Mutations in a minibinder against a Cronobacter Ead/Ea22-like protein

The target was an Ead/Ea22-like family protein from Cronobacter.

Target sequence: MNNDELIAAGHELAKCLDNEPLLDIAKLLSKMATQLDVTTAALREKTKQCEQLAAENSALKSSRAVLAENTFEACNAIASAGFSHEAIMRGLYESTGDGNKYPKPITTLVDEAMRKLETPATDAFLREVRAQGVEMFADFCRKKGDVRAYCFFNDAALNAEEFAAELRKGGAA

Starting binder sequence: SSDEMLRRLKEFLEELLENPDDPDELYEEFIRMVNASGSPNAEKARKIAAIAYELIKRIVKLRALL

Computed backbone of the complex, before any changes:
Amino acid sequence: MNNDELIAAGHELAKCLDNEPLLDIAKLLSKMATQLDVTTAALREKTKQCEQLAAENSALKSSRAVLAENTFEACNAIASAGFSHEAIMRGLYESTGDGNKYPKPITTLVDEAMRKLETPATDAFLREVRAQGVEMFADFCRKKGDVRAYCFFNDAALNAEEFAAELRKGGAA
Amino acid sequence: SSDEMLRRLKEFLEELLENPDDPDELYEEFIRMVNASGSPNAEKARKIAAIAYELIKRIVKLRALL
């Protein structure tokens, strides 16, 4: 039985429990079926995010390899054309005092460029994980406020929920 | 007697929701009680308990993947 079938079975059984002694039982079954539905949806969303992160990682690794090869080819072309002095002045490689050698700063420039590559799905996933952690704290505060009838904890929960929203947008935390 | 079976069923469902991580012992204990009872509601209680047990087991498995 798959999850959708089990969820439907729980709800259908709850509907069949329509007399008064069974009403509380029907509510509990519906609650359980709803919890499975919510949990299934959360797992689907997490799986989707993991797939997107894996795709971005693969694309970045491929792009890094291409960028590095193209940069080394460009450095070799500049040196072969006799522009070693201009390349040193532009920071493409360092003079060793012995004349032209392999460009030392070009690997640094390649590494800097690779570090600036965008990873939007990875960044979104990390923002979401952080926001979920803050929302767990907000839920904890809200439960304390409800049990104690104490507005301080409910205000703390509201502030944490606002902070979680800012984390999702990529704001400073 | 039949109200007692439904009361025990409600308590079983509540305990599954409150302590979902190890449902097997709770379920087996409840089913043994139902089978020994002779209650006219025993068949209904077994059906409801079986669905609830499967729901909770699935919820726990999926939460472990999150």

All structures and binding effects were computed and would need to be confirmed by experiment.

(1) L to V at position 13, I to L at position 51 and L to M at position 55 together seemed to hurt predicted binding relative to the starting design, the first template. Binder L13 had contacted target I25, L28 and M32, whereas V13 reached only L28. Binder L51 added target A9, and M55 exchanged target L6 and L36 for G10. Lost hydrophobic packing may have outweighed the gains, although no mutation could be singled out.

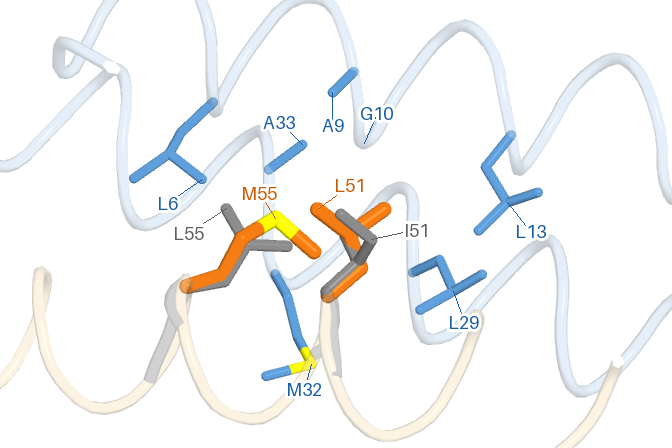
L to M at position 55 and I to L at position 51 near target L6, A9, G10 and L13, with old side chains gray, new ones orange and target residues blue. In every panel, a dashed line is a polar contact in that particular model; the description keeps to bonds found in a majority of the models.

(2) The mutant with R to E at position 8, I to A at position 56 and L to E at position 62 was predicted to bind about as well as the template, which was retained. Binder position 8 had no lasting target contact with either residue. A56 largely gave up the packing of I56 against target M32, while E62 added hydrogen bonds to target N3 and T40. These effects may have offset each other.

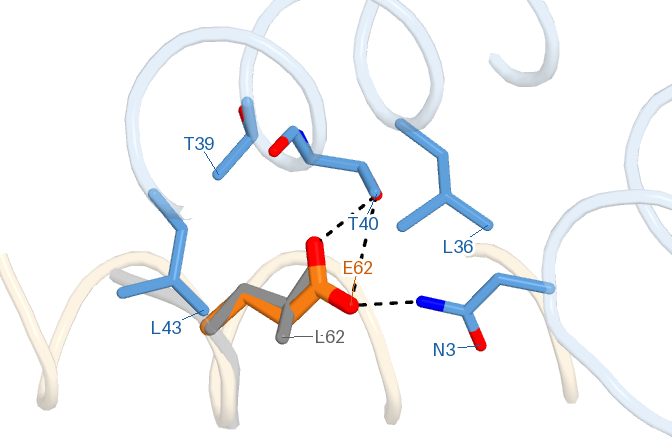
L to E at position 62, with target N3, T40 and L43.

(3) Given K to E at position 10, K to L at position 44 and I to T at position 59, the binder was expected to bind better, and it became the template. Binder L44 rested against target L17, which lysine had only grazed, plausibly improving hydrophobic burial. T59 kept target Q35 but no longer packed against L36. The predicted gain came even though E10 replaced a salt bridge to target D24 with a pairing of like charges.

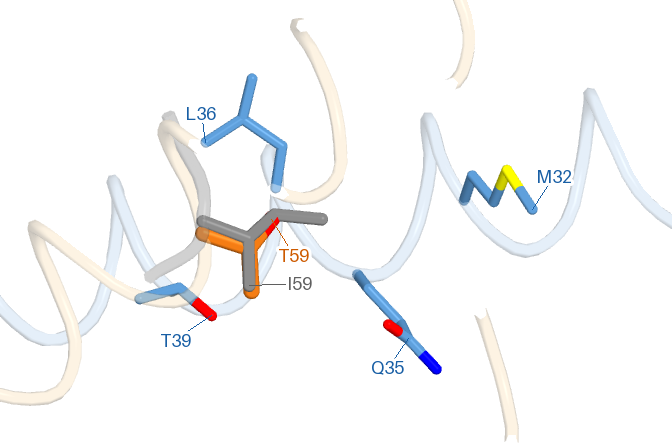
I to T at position 59, with target M32, Q35, L36 and T39.

(4) L to V at position 62 seemed not to matter for predicted binding and was not kept. The shorter side chain lost target T40 but still met T39 and L43, suggesting that partial coverage of this patch sufficed.

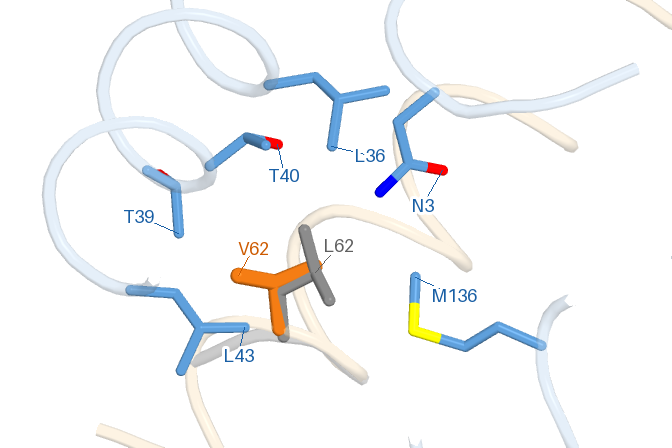
L to V at position 62, with target T39, T40 and L43.

(5) The mutant with T to I at position 59 was predicted to bind worse than the template. This reversion restored packing against target L36, and binder I48 and I51 gained target L29 and L13, respectively. The added contacts did not explain the decline, but the comparison suggested that threonine had contributed to the improvement in mutant 3.

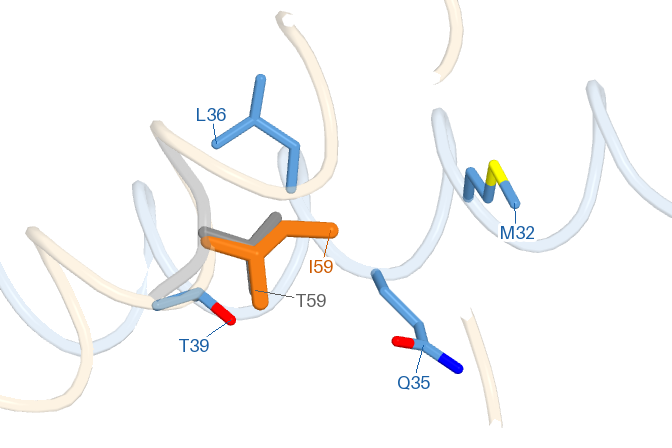
T to I at position 59, with target Q35 and L36.

(6) With E to I at position 10, E to M at position 14 and L to Y at position 55, the binder was expected to bind far worse. Binder I10 met target I25, and M14 preserved the contact with target L28. Y55 kept the partners of leucine, adding target I7 and a hydrogen bond to the backbone of target L6. Elsewhere, binder L17 lost target L28 and binder I48 lost target L17. The bulky ring may have shifted the helices, but its effect was not isolated.

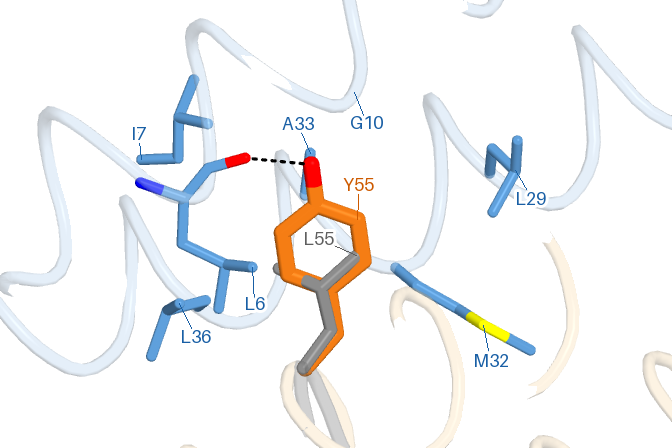
L to Y at position 55, with target L6, I7, M32, A33 and L36.

(7) R to M at position 58 appeared to weaken computed binding. Binder R58 had formed hydrogen bonds to target N3 and the backbone of M1, whereas methionine, which cannot donate them, only lay against target N3 and L36. A new salt bridge between binder K61 and target D139 apparently did not compensate.

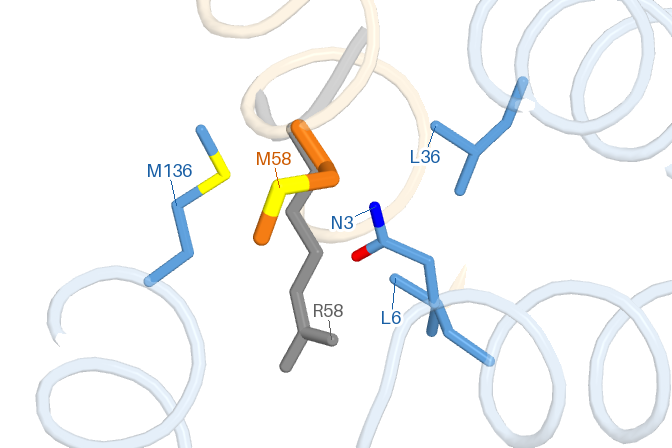
R to M at position 58, with target N3, L6 and L36.

(8) The mutant carrying only L to V at position 13 was predicted to bind far worse. Valine retained target L28 and M32 but lost I25, which also lost contact with binder L6. A short, β-branched side chain probably could not fill this hydrophobic site as leucine had.

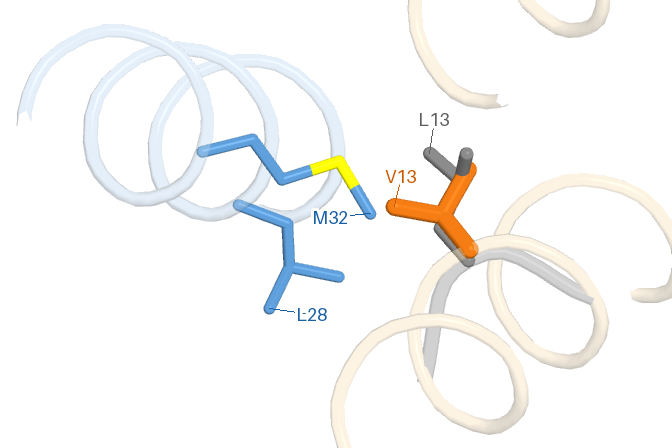
L to V at position 13, with target L28 and M32.

(9) Given A to Y at position 52, R to Y at position 58 and L to E at position 65, the binder was expected to bind much more weakly. It could not be placed reliably on the target, so its contacts were unknown. In the template, A52 lay against target M32, R58 bonded to target M1 and N3, and L65 covered target L43. Crowding, lost hydrogen bonds and a charge beside a nonpolar surface were all possible causes.

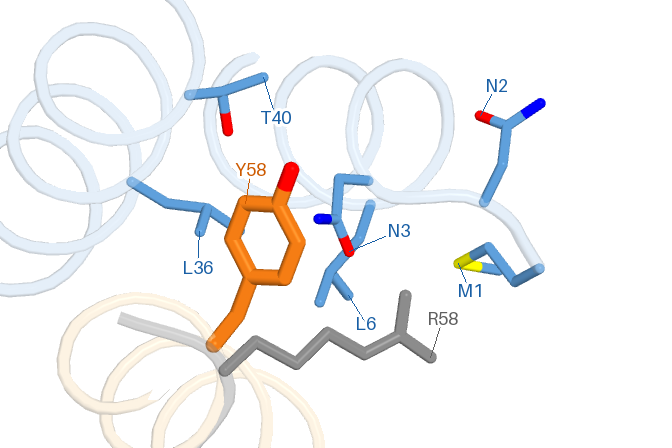
R to Y at position 58, overlaid on the template's pose, with target M1, N3, L6 and L36.

(10) I to K at position 48, I to L at position 56 and L to I at position 66 seemed to hurt predicted binding greatly, and the modelled arrangement was too uncertain to interpret. Binder I48 had sat among target L13, L17 and I25, with I56 on target M32 and L66 on target A42 and L43. Burying a lysine among nonpolar residues was a plausible cost, though it was not tested separately.

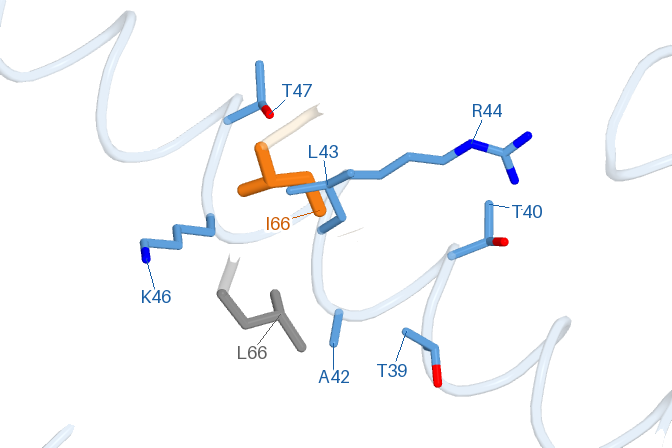
L to I at position 66, overlaid on the template's pose, with target A42, L43 and K46.

(11) The mutant with I to V at position 51 was computed to bind much like the template and was not adopted. Isoleucine had only brushed target L6, G10, L13 and L29, while valine settled against target L13. The extra carbon of isoleucine therefore appeared dispensable.

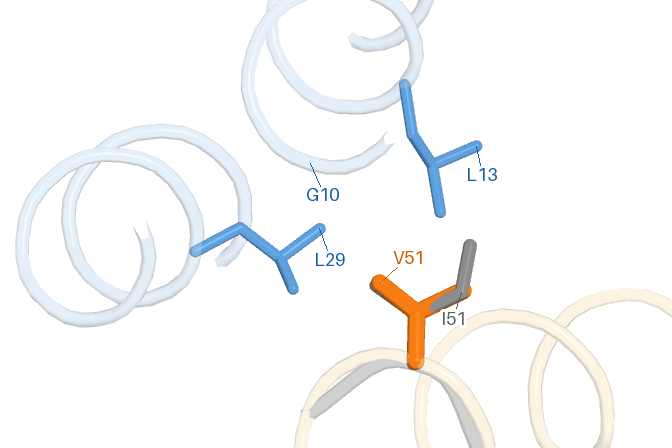
I to V at position 51, with target G10, L13 and L29.

(12) With R to E at position 7, L to I at position 13 and T to I at position 59, the binder was expected to bind far worse. Position 7 made no persistent target contact before or after. Binder I13 lost target I25 and M32, and its neighbours E14, L16 and L17 also lost packing, suggesting that the first helix had loosened. I59 added target M32 and L36 but had been unfavorable alone, so it may have shared responsibility.

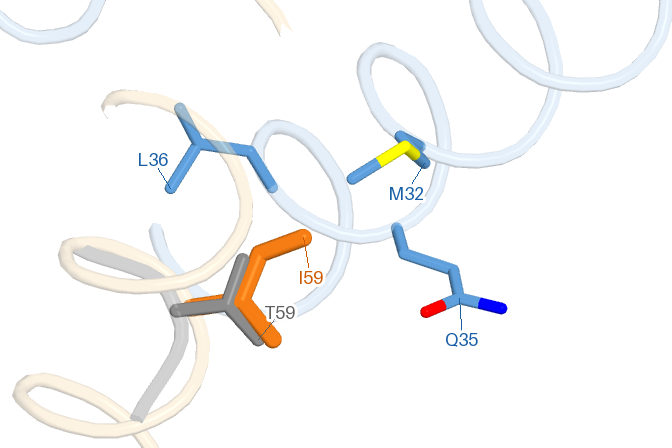
T to I at position 59, with target M32, Q35 and L36.

(13) D to A at position 3 seemed to make little difference to predicted binding, and the template stood. Neither side chain engaged the target consistently, which probably explained why removing the charge was tolerated.

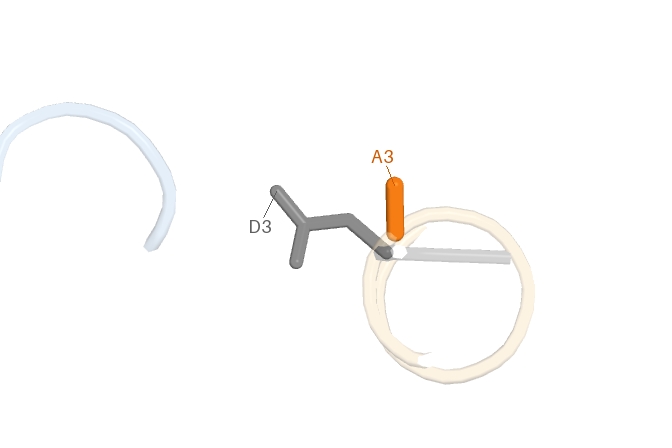
D to A at position 3, with no target residue near enough to be drawn.

(14) The mutant with L to I at position 13, I to L at position 56 and L to I at position 66 was predicted to bind far worse. Binder I13 again reached only target L28, and the same neighbours lost contacts. L56 scarcely met target M32, while I66 replaced a backbone hydrogen bond to target K46 with packing. The resemblance to mutant 12 implicated β-branching at position 13 without proving it.

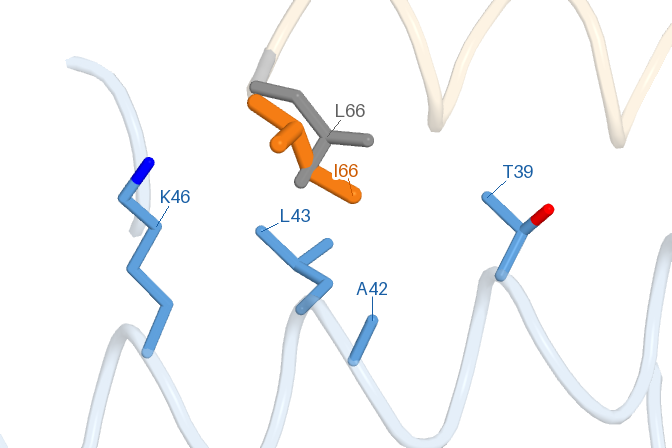
L to I at position 66, with target T39, A42, L43 and K46.

(15) Given L to F at position 13, the binder was expected to bind less well. The ring kept target I25, L28 and M32 and added L29, but binder E14 lost target L28 and binder I48 lost target I25. Taken with the valine and isoleucine mutants, this suggested that the site depended on the shape of leucine as well as its hydrophobicity.

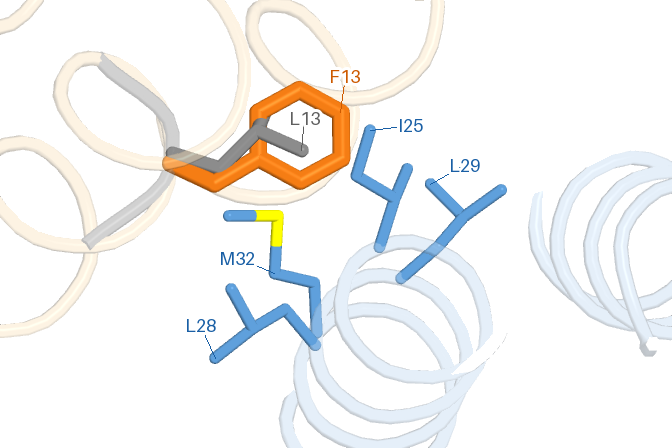
L to F at position 13, with target I25, L28, L29 and M32.

(16) L to Y at position 6 seemed to help predicted binding, and this mutant became the template. Tyrosine contacted target L22 and I25, just as leucine had. Its broad ring may have covered these nonpolar residues more fully, but the unchanged partners did not themselves account for the gain.

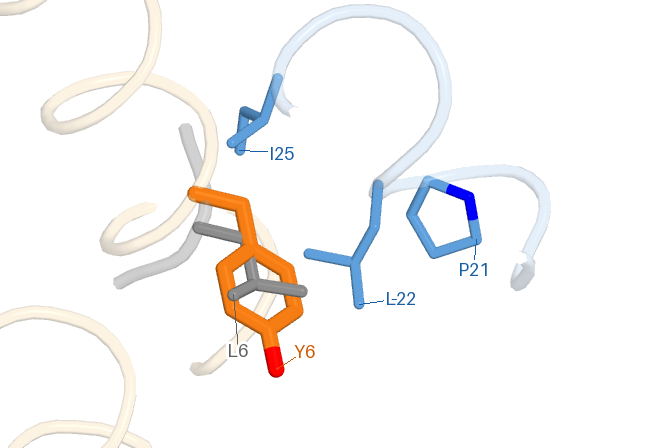
L to Y at position 6, with target P21, L22 and I25.

(17) The mutant with I to Y at position 51 was predicted to bind far worse than the new template. Where isoleucine had made only glancing contacts, tyrosine pressed against target L6, A9, G10 and L13 and formed hydrogen bonds to the target backbone at L6 and G10. However, binder K47 and I48 lost target L13, and binder E54 lost target L6. The ring probably gained its contacts by displacing its neighbours.

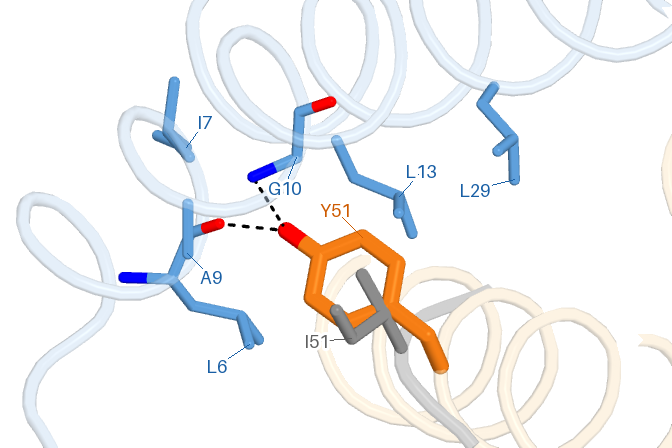
I to Y at position 51, with target L6, A9, G10 and L13.

(18) With T to F at position 59, the binder was expected to bind about the same, and threonine was retained. Phenylalanine kept target Q35 and gained T39, but lacked the hydrogen bond that threonine made to the backbone of target L36 in this template. Neither small size nor polarity thus appeared essential, and the penalty for isoleucine may have reflected its particular shape.

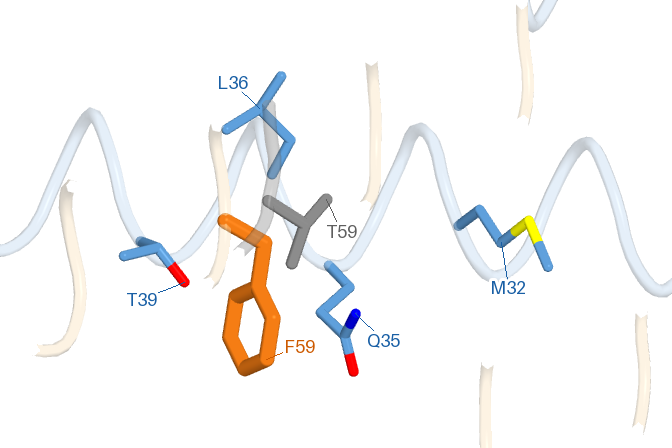
T to F at position 59, with target Q35, L36 and T39.

The best design overall was mutant 16, which had a confidently modelled interface and was predicted to bind far better than the starting design. It carried L to Y at position 6, K to E at position 10, K to L at position 44 and I to T at position 59.

Final binder sequence: SSDEMYRRLEEFLEELLENPDDPDELYEEFIRMVNASGSPNAELARKIAAIAYELIKRTVKLRALL

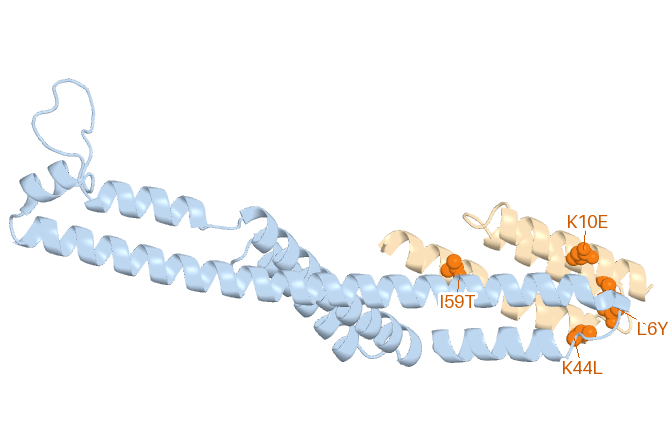
The final complex, with the target pale blue, the binder pale orange and side chains that differ from the start shown as orange spheres.

The predictions favored a largely hydrophobic face formed by the first and third helices of the binder. On the first, they preferred tyrosine over leucine at position 6, against target L22 and I25, and leucine at position 13, against target I25, L28 and M32. On the third, binder L44, I48, A52, L55 and I56 covered a nonpolar surface including target L6, L13, L17, M32 and L36, while binder L62, L65 and L66 extended the interface to target T39 through K46. Most of these residues were not varied alone. Arginine was favored over methionine at position 58, where it donated hydrogen bonds to target M1 and N3, and threonine or phenylalanine over isoleucine at position 59. Valine was tolerated at positions 51 and 62.

The predictions disfavored β-branched residues or phenylalanine at binder position 13 and tyrosine at position 51. Combined mutants argued less firmly against tyrosine at positions 52 and 55 and charge at positions 48 and 65. Across the interface, they tended to favor side chains that preserved the packing of their neighbours over those that added contacts at its expense.